Q: This site on the immunity repressor from Fionnbharthvirus mixes positive and negative side chains with serines and a tyrosine. How does a binder grip a surface so comfortable in water? My starting point is a 76-residue minibinder.

Target: MPMTDSQDAGRGLDTVLSYLARRRVTAKEIAEVLGISRSAYYQQRDEDRLITADNLIRAARGLGINEVDLLVRYGVVSQQSAIEYVEQLRQAQTGTPALEPRPERGDDELRHRPNTPPL

Starting binder: NPENFTPEEIEKEIIEEELMYRGYKALRALGPDVDIAELDKADDIEEMLPLLIKYSKKHPELKELAKEMAEFIKAN

In silico complex, binder last:
């Protein structure tokens, strides 16, 4: 189980990344994907500056980890917001686009709305 | 989910990283006495331990951390 660091920020980043990547991820590798030296990585950890949206996104992309998963785990993005966005996308994909100014759904046998406004 | 990432292995990884961080921080605190290029080559606690031992000859405050790290490596 990954640990969130409440009093030693950054202590858990390598552990969380190792868990999500399903292999050992070292401070050296994390520094490489962040584009900083290992000295800078540990300095950011010591100063509670390591856990930022930018660092998390870079780490996820460099390690092939889902960046939304990582952002949610660290509370940078709420799980509720992520769920709402996915549902919004699914509704737009499957729903009739009532907001589209495009003509017609008249090809379908079920026409519950008039033609879109004239363009 | 890999089967070789059990709760026990997670605990081991947490301790190992904390030892690595403490080792790095202790050696960086020596300032100009430490060779930063040498320090940055150590990728894990097995490579960090010889550095702690080497510098502990002049800096005895490192000896307890070196002992802790050596005992962890021996147990694992």
């Amino acid at each position: 189980m990954p640990m969130t660091d409440s009093q030693d920020a950054g202590r858990g980043l390598d552990t969380v990344l190792s868990y999500l990547a399903r292999r050992r991820v070292t401070a050296k590798e994390i520094a490489e994907v962040l584009g900083i030296s290992r000295s800078a990585y540990y300095q950011q950890r010591d100063e509670d500056r390591l856990i930022t949206a930018d660092n998390l996104i870079r780490a996820a992309r460099g390690l092939g980890i889902n960046e939304v998963d990582l952002l949610v785990r660290y509370g940078v993005v709420s799980q509720q917001s992520a769920i709402e966005y996915v549902e919004q996308l699914r509704q737009a994909q499957t729903g009739t686009p009532a907001l589209e100014p495009r003509p017609e759904r008249g090809d379908d046998e079920l026409r519950h709305r008039p033609n879109t406004p004239p363009l | 989910n890999p089967e070789n990432f059990t709760p026990e292995e997670i605990e081991k990884e947490i301790i190992e990283e904390e030892l690595m961080y403490r080792g790095y921080k202790a050696l960086r605190a020596l300032g100009p006495d430490v060779d930063i290029a040498e320090l940055d080559k150590a990728d894990d606690i097995e490579e960090m331990l010889p550095l702690l031992i080497k510098y502990s000859k002049k800096h005895p405050e490192l000896k307890e951390l070196a002992k802790e790290m050596a005992e962890f490596i021996k147990a694992n």

A: It has to make up for the water it displaces through packing, hydrogen bonds and paired charges. Each trial makes replacements in the working design, the best binder so far, and is compared with it. Structures and outcomes alike are computed predictions, with nothing measured in a lab.

Q: Estimate whether glutamate 17 to arginine with tyrosine 21 to leucine improves, impairs or maintains binding.

A: It likely impairs it. On the binder's first helix, Glu17 forms a salt bridge with target Arg24 and a hydrogen bond with target Tyr42, despite sitting near the target's negative Asp14. Binder Tyr21 lies against the target's Tyr42 and Arg45 and hydrogen-bonds to its Asp46. The variant cannot be placed reliably, so its contacts are unknown.

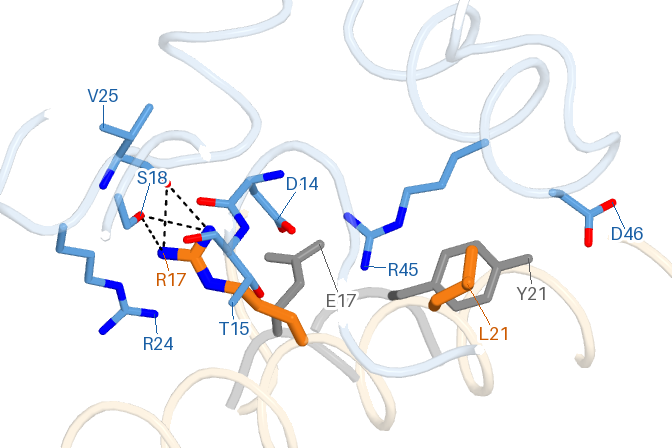
Glutamate 17 to arginine and tyrosine 21 to leucine (old side chains gray, new orange), with target Asp14, Arg24, Arg45 and Asp46 in blue. In every panel, a dashed line is a polar contact in that particular model; the discussion ignores those that don't recur across predictions.

Q: Would methionine 20 to leucine with arginine 28 to lysine give me a better binder?

A: No, an equivalent one is predicted. On the first helix, Met20 grazes target Arg38 and Tyr42, while Leu20 grazes only the tyrosine. Lys28 keeps the positive charge and turns a faint contact with target Ser39 into a hydrogen bond.

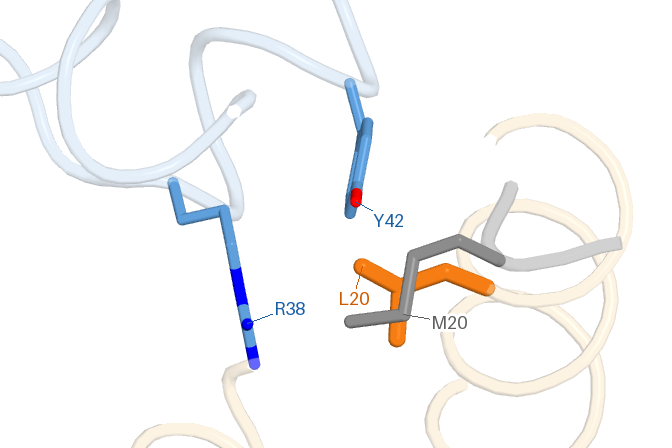
Methionine 20 to leucine, with target Arg38 and Tyr42.

Q: Is predicted binding diminished by glutamate 17 to tyrosine with tyrosine 21 to glutamine?

A: Yes, it is expected to be greatly diminished. The binder gives up both the charge that pairs with target Arg24 and the ring that meets target Tyr42. No dependable pose emerges, and neither replacement can be blamed alone.

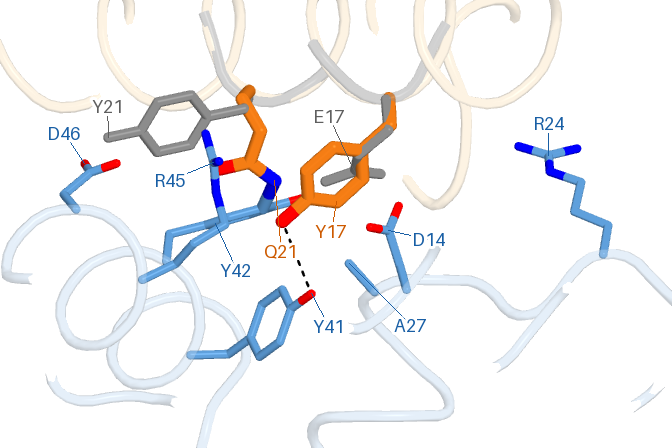
Glutamate 17 to tyrosine and tyrosine 21 to glutamine, with target Arg24, Tyr42 and Asp46.

Q: Would glutamate 17 to asparagine with glutamate 18 to lysine raise or lower predicted binding?

A: Neither; it likely stays unchanged. Asn17 hydrogen-bonds to the target's Arg24 and Val25 backbone, while its neighbor Lys18 loses the salt bridge to target Arg45. Binder Ile10 and Glu16 gain packing against target Tyr19 and Arg24, respectively. A compact polar residue can apparently stand in for the acid at 17.

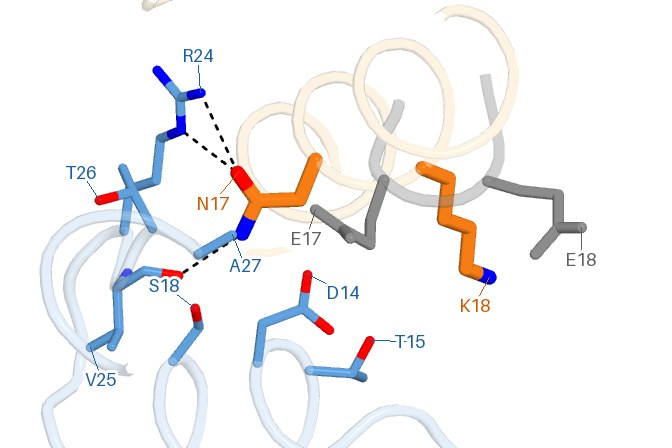
Glutamate 17 to asparagine and glutamate 18 to lysine, with target Asp14, Arg24 and Val25.

Q: Tell me plainly whether glutamate 13 to tyrosine with tyrosine 21 to tryptophan helps or harms.

A: Neither, really, as modelled. On the first helix, Tyr13 still rests against target Arg24, without the salt bridge. Trp21 keeps the packing against the target's Tyr42 and Arg45 but drops the hydrogen bond to its Asp46. Binder Asp40 gains one to the target's Ser39 backbone, perhaps compensating.

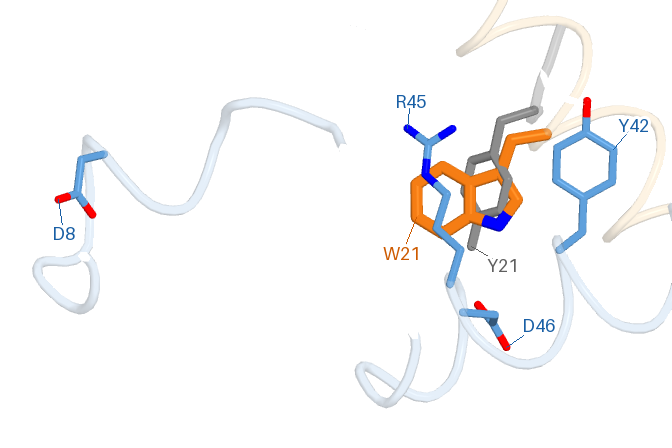
Tyrosine 21 to tryptophan, with target Tyr42, Arg45 and Asp46.

Q: What's the verdict on glutamate 17 to arginine with leucine 39 to glutamine?

A: Unfavorable: weaker predicted binding, with no trustworthy pose. Leu39, on the second helix, only brushes target Arg38. Arg17 would put a long, positive side chain near target Arg24, a plausible liability, though it is not isolated here.

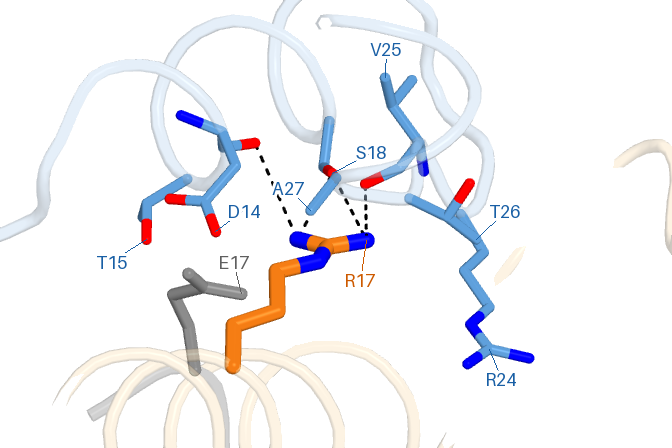
Glutamate 17 to arginine, with target Asp14 and Arg24.

Q: Is proline 2 to threonine with isoleucine 10 to leucine expected to improve, impair or maintain binding?

A: It likely maintains it. In the opening loop, Thr2 just reaches target Arg22, where proline has no lasting contact. Position 10, on the first helix, trades a light touch on target Thr15 for one on target Ser18, and binder Phe5 settles against target Arg24. Both replaced positions seem peripheral.

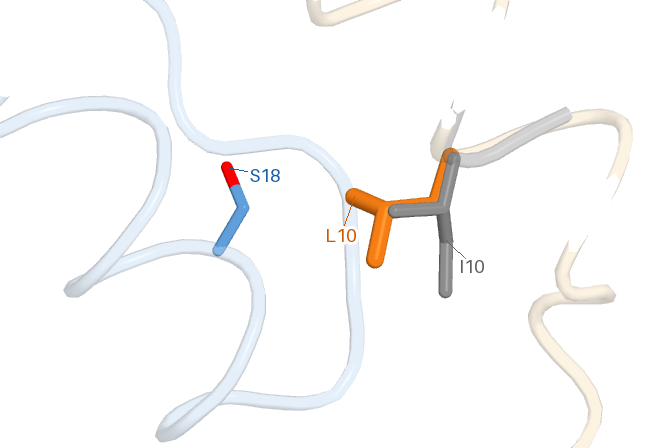
Isoleucine 10 to leucine, with target Ser18 and the old binder overlaid on the new pose.

Q: Would ordering lysine 25 to phenylalanine with leucine 39 to glutamate get me a better binder?

A: No, a worse one is expected. Phenylalanine cannot keep the salt bridge from first-helix Lys25 to target Asp46, and glutamate puts a charge in place of a hydrophobic side chain. Either could matter, but the variant's placement is too uncertain to say.

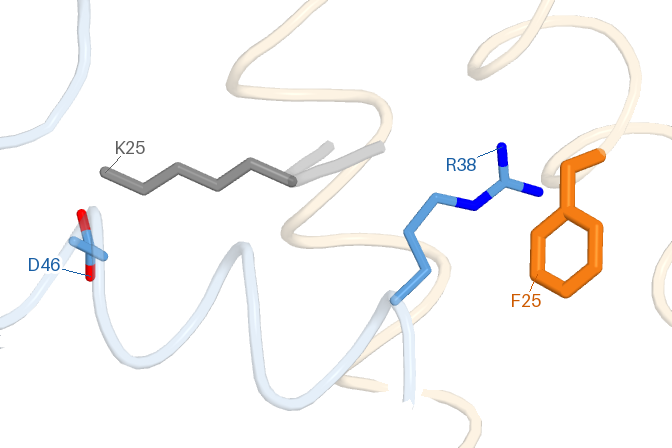
Lysine 25 to phenylalanine, overlaid on the earlier pose, with target Arg38 and Asp46.

Q: Does alanine 29 to lysine with lysine 41 to serine diminish modelled binding?

A: No, predicted binding is undiminished. Position 29, on the first helix, has no stable target contact either way. On the second helix, Ser41 gives up only a glancing contact with target Arg38, while binder Phe5 gains packing against target Arg24.

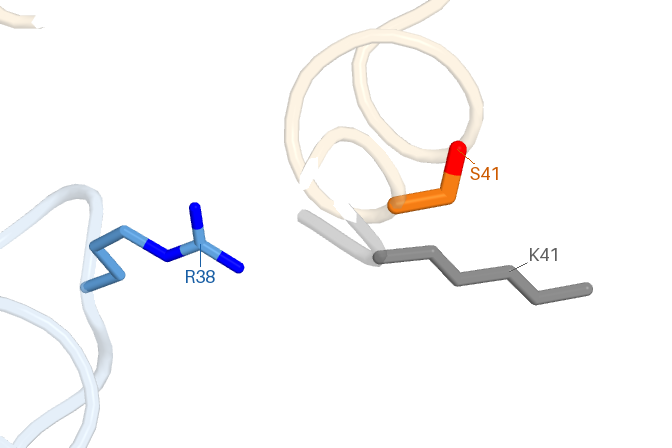
Lysine 41 to serine, with target Arg38.

Q: Would phenylalanine 5 to tyrosine with tyrosine 24 to methionine raise or lower the expected affinity?

A: Neither, most likely. Loop residue 5 goes from packing against target Ser18 to skimming it and its surroundings. On the first helix, Tyr24 lies against target Ser39 and Tyr42 and hydrogen-bonds to that serine's backbone; Met24 lies against target Arg38 and Tyr42. Binder Arg28 now meets target Gln43, and binder Asp40 bonds to the serine's backbone, possibly offsetting the loss.

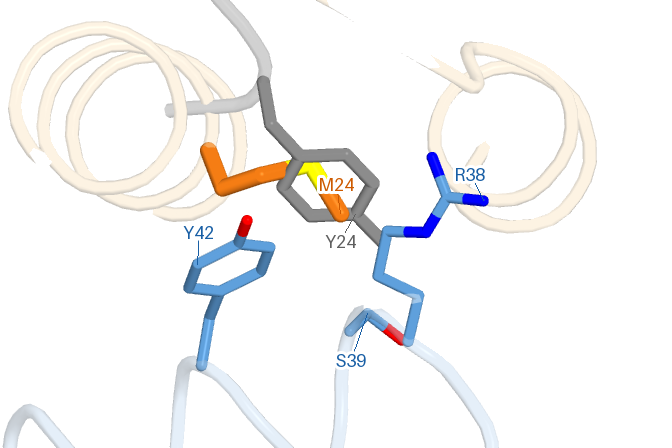
Tyrosine 24 to methionine, with target Arg38, Ser39 and Tyr42.

Q: Does glutamate 13 to aspartate with lysine 41 to arginine help or harm?

A: It helps, by prediction, and both replacements enter the working design. The shorter Asp13 keeps the packing and salt bridge with target Arg24, while Arg41 loses lysine's faint contact with target Arg38. Binder Asp40 gains a hydrogen bond to the target's Ser39 backbone, but that also appears in neutral trials, so the contacts do not explain the gain.

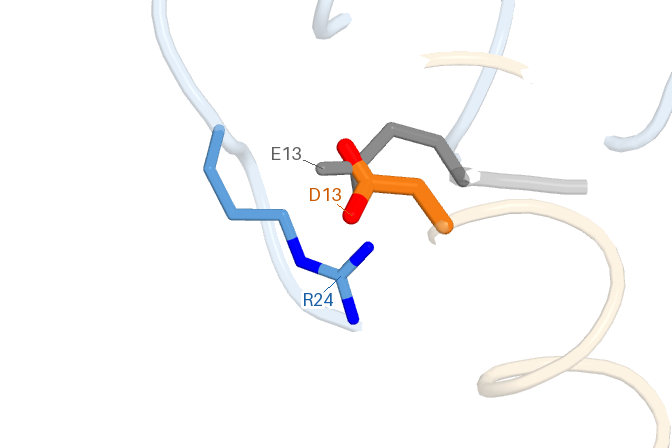
Glutamate 13 to aspartate, with target Arg24.

Q: What's the binding verdict on aspartate 40 to leucine with arginine 41 to lysine?

A: Favorable: much stronger predicted binding, and this becomes the working design. On the second helix, Asp40 touches and hydrogen-bonds to target Ser39. Leu40 instead nestles against target Ser39 and Gln43, its backbone bonding to target Ser37, which the restored Lys41 just reaches.

The whole binder shifts. Its Glu16 and Arg28 form salt bridges with target Arg38 and Glu47, respectively, and its Met20 leans on that arginine, while its Phe5 and Asp13 lose packing along target residues 22 to 24. Leucine may suit this spot because it is easier to bury than a charge, though the two replacements are not separated.

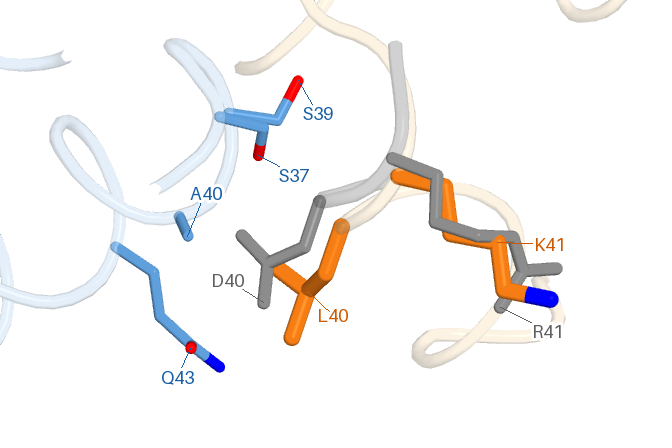
Aspartate 40 to leucine and arginine 41 to lysine, with target Ser37, Ser39 and Gln43 and the old binder overlaid on the new pose.

Q: Estimate the effect of leucine 40 to tryptophan with lysine 41 to phenylalanine.

A: It likely impairs binding severely. Trp40 keeps the backbone bond to target Ser37 and adds a hydrogen bond to target Gln43, but its packing moves from the target's Ser39 to its Ala40. Phe41 makes no lasting contact, and binder Ala42 loses its backbone-to-backbone bond with target Ser39. The added bulk may pry that binder loop away.

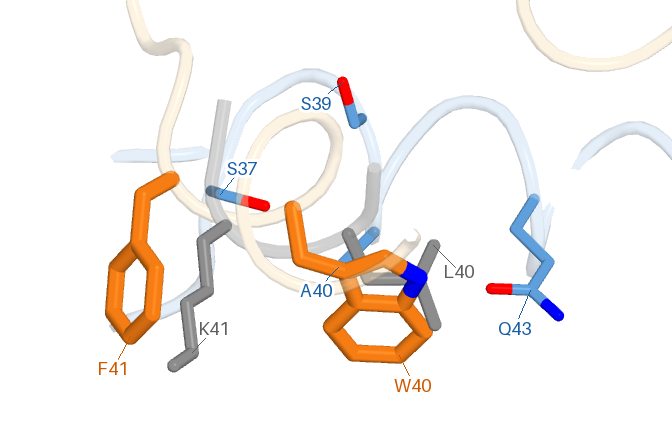
Leucine 40 to tryptophan and lysine 41 to phenylalanine, with target Ser37, Ser39, Ala40 and Gln43.

Q: Would tyrosine 24 to leucine with leucine 40 to histidine give me a better binder?

A: No, a worse one is predicted. Leu24 keeps tyrosine's contacts with target Ser39 and Tyr42 but loses target Gln43. His40 leaves target Ser39 and Gln43 to lie against target Ser37 and Ala40. The binder moves, and its Lys25 and Arg28 lose their salt bridges to target Asp46 and Glu47, which may contribute.

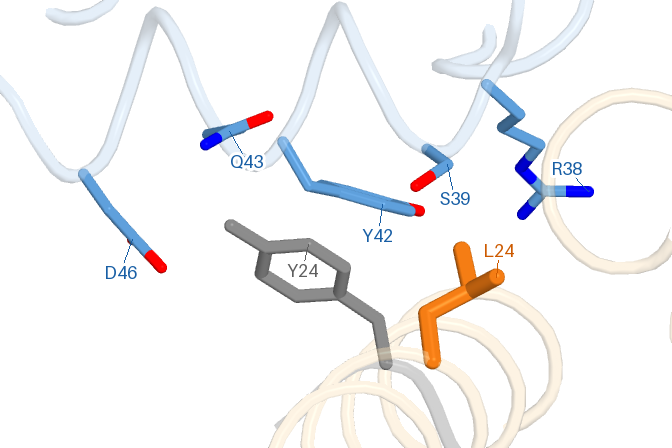
Tyrosine 24 to leucine, with target Ser39, Tyr42 and Gln43.

Q: Is predicted binding diminished by isoleucine 14 to tryptophan with tyrosine 21 to aspartate?

A: No, it is computed to be undiminished. On the first helix, Trp14 rests on target Arg24, which isoleucine hardly reaches. Asp21 still meets target Tyr42 and exchanges the hydrogen bond to target Asp46 for a salt bridge with target Arg45. Binder Lys25 loses its own bridge and sits near that arginine's like charge, so gains and losses may cancel.

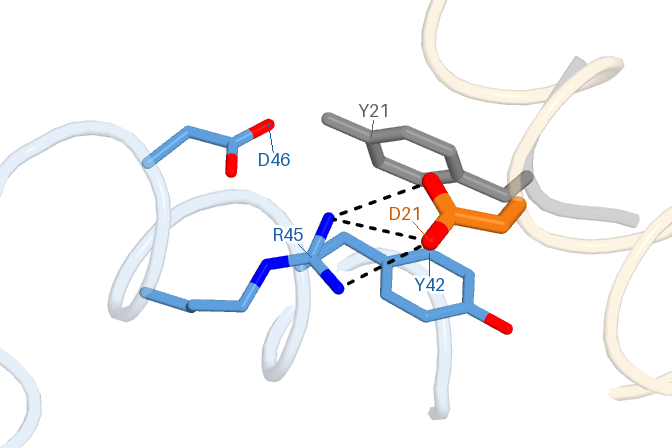
Tyrosine 21 to aspartate, with target Tyr42, Arg45 and Asp46.

Q: Would leucine 40 to tyrosine with aspartate 44 to glutamate raise or lower predicted binding?

A: Lower it, most likely. Tyr40 hydrogen-bonds to target Gln43 rather than packing against it, and loop residue 44 trades a slight contact with target Arg38 for a salt bridge with target Lys28. However, binder Ala42 loses its bonds to target Ser39, and binder Arg28 its bridge to target Glu47. New polar contacts apparently need not repay those displaced.

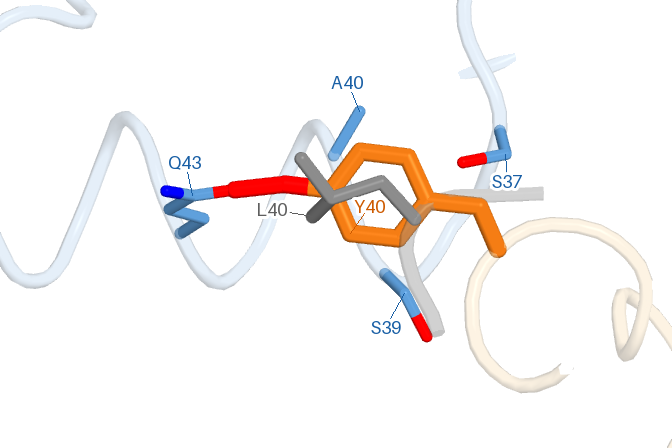
Leucine 40 to tyrosine, with target Ser39, Ala40 and Gln43.

Q: Plainly, does isoleucine 14 to tyrosine with isoleucine 45 to tryptophan help or harm?

A: Neither, in the prediction. Tyr14 makes fuller contact with target Arg24, and Trp45, on the third helix, newly skims target Arg38. Binder Glu17 gains packing against target Ala27, while binder Leu40 slips off target Ser39. Extra aromatic surface at these edges seems to buy little.

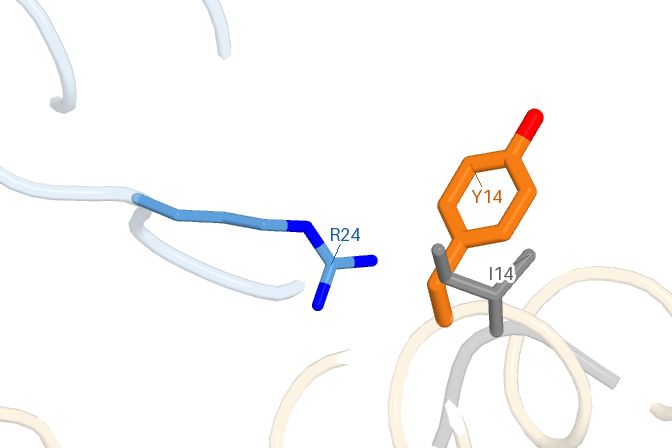
Isoleucine 14 to tyrosine, with target Arg24.

Q: What's the verdict on arginine 28 to phenylalanine with alanine 42 to serine?

A: Indifferent: no real change is predicted. Phe28 gives up the salt bridge to target Glu47, only grazing it and target Gln43. In the binder loop, Ser42 keeps the backbone bonds to target Ser39 and adds one through its hydroxyl, which may balance the loss.

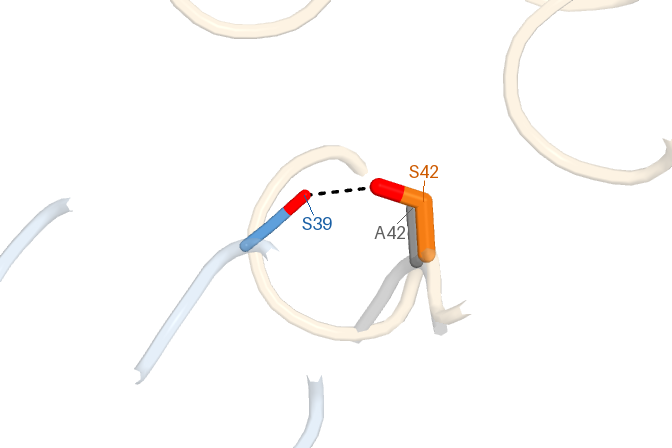
Alanine 42 to serine, with target Ser39.

Q: Which design comes out best overall?

A: The one differing from the start by glutamate 13 to aspartate and aspartate 40 to leucine. It is predicted to bind far better, with a confidently modelled interface.

Its sequence: NPENFTPEEIEKDIIEEELMYRGYKALRALGPDVDIAELLKADDIEEMLPLLIKYSKKHPELKELAKEMAEFIKAN

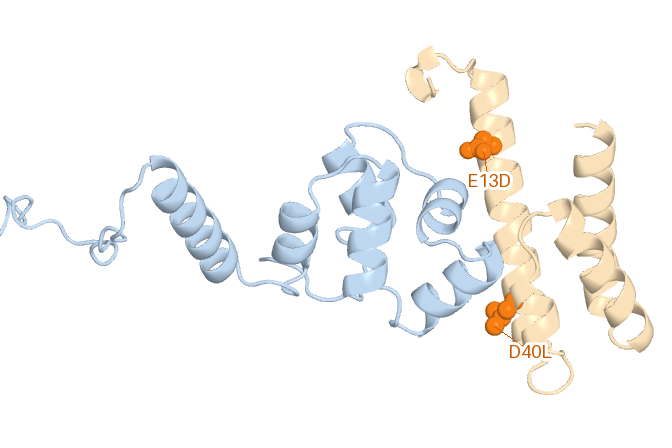
The final complex, with the target pale blue, the binder pale orange, and binder Asp13 and Leu40 as orange spheres.

Q: So what does this target want from a binder?

A: The predictions favor a grip on the target's stretch from Ser37 to Glu47. Binder Met20, Tyr21 and Tyr24 gather around target Tyr42, and some other side chains that reach that ring are tolerated. Around them, binder Glu16, Lys25 and Arg28 offer opposite charges to target Arg38, Asp46 and Glu47, respectively, though each of the last two bridges is lost in a neutral variant. The backbones of binder Leu39, Leu40 and Ala42 hydrogen-bond to target Ser37 or Ser39, and binder Asp43 bonds to the target's Arg38 backbone.

The predictions also favor leucine at binder position 40, and accept a small alanine or serine at 42. They disfavor aromatic rings at 40, arginine or tyrosine at 17, and glutamine or glutamate at 39, although each of these preferences is inferred from paired replacements.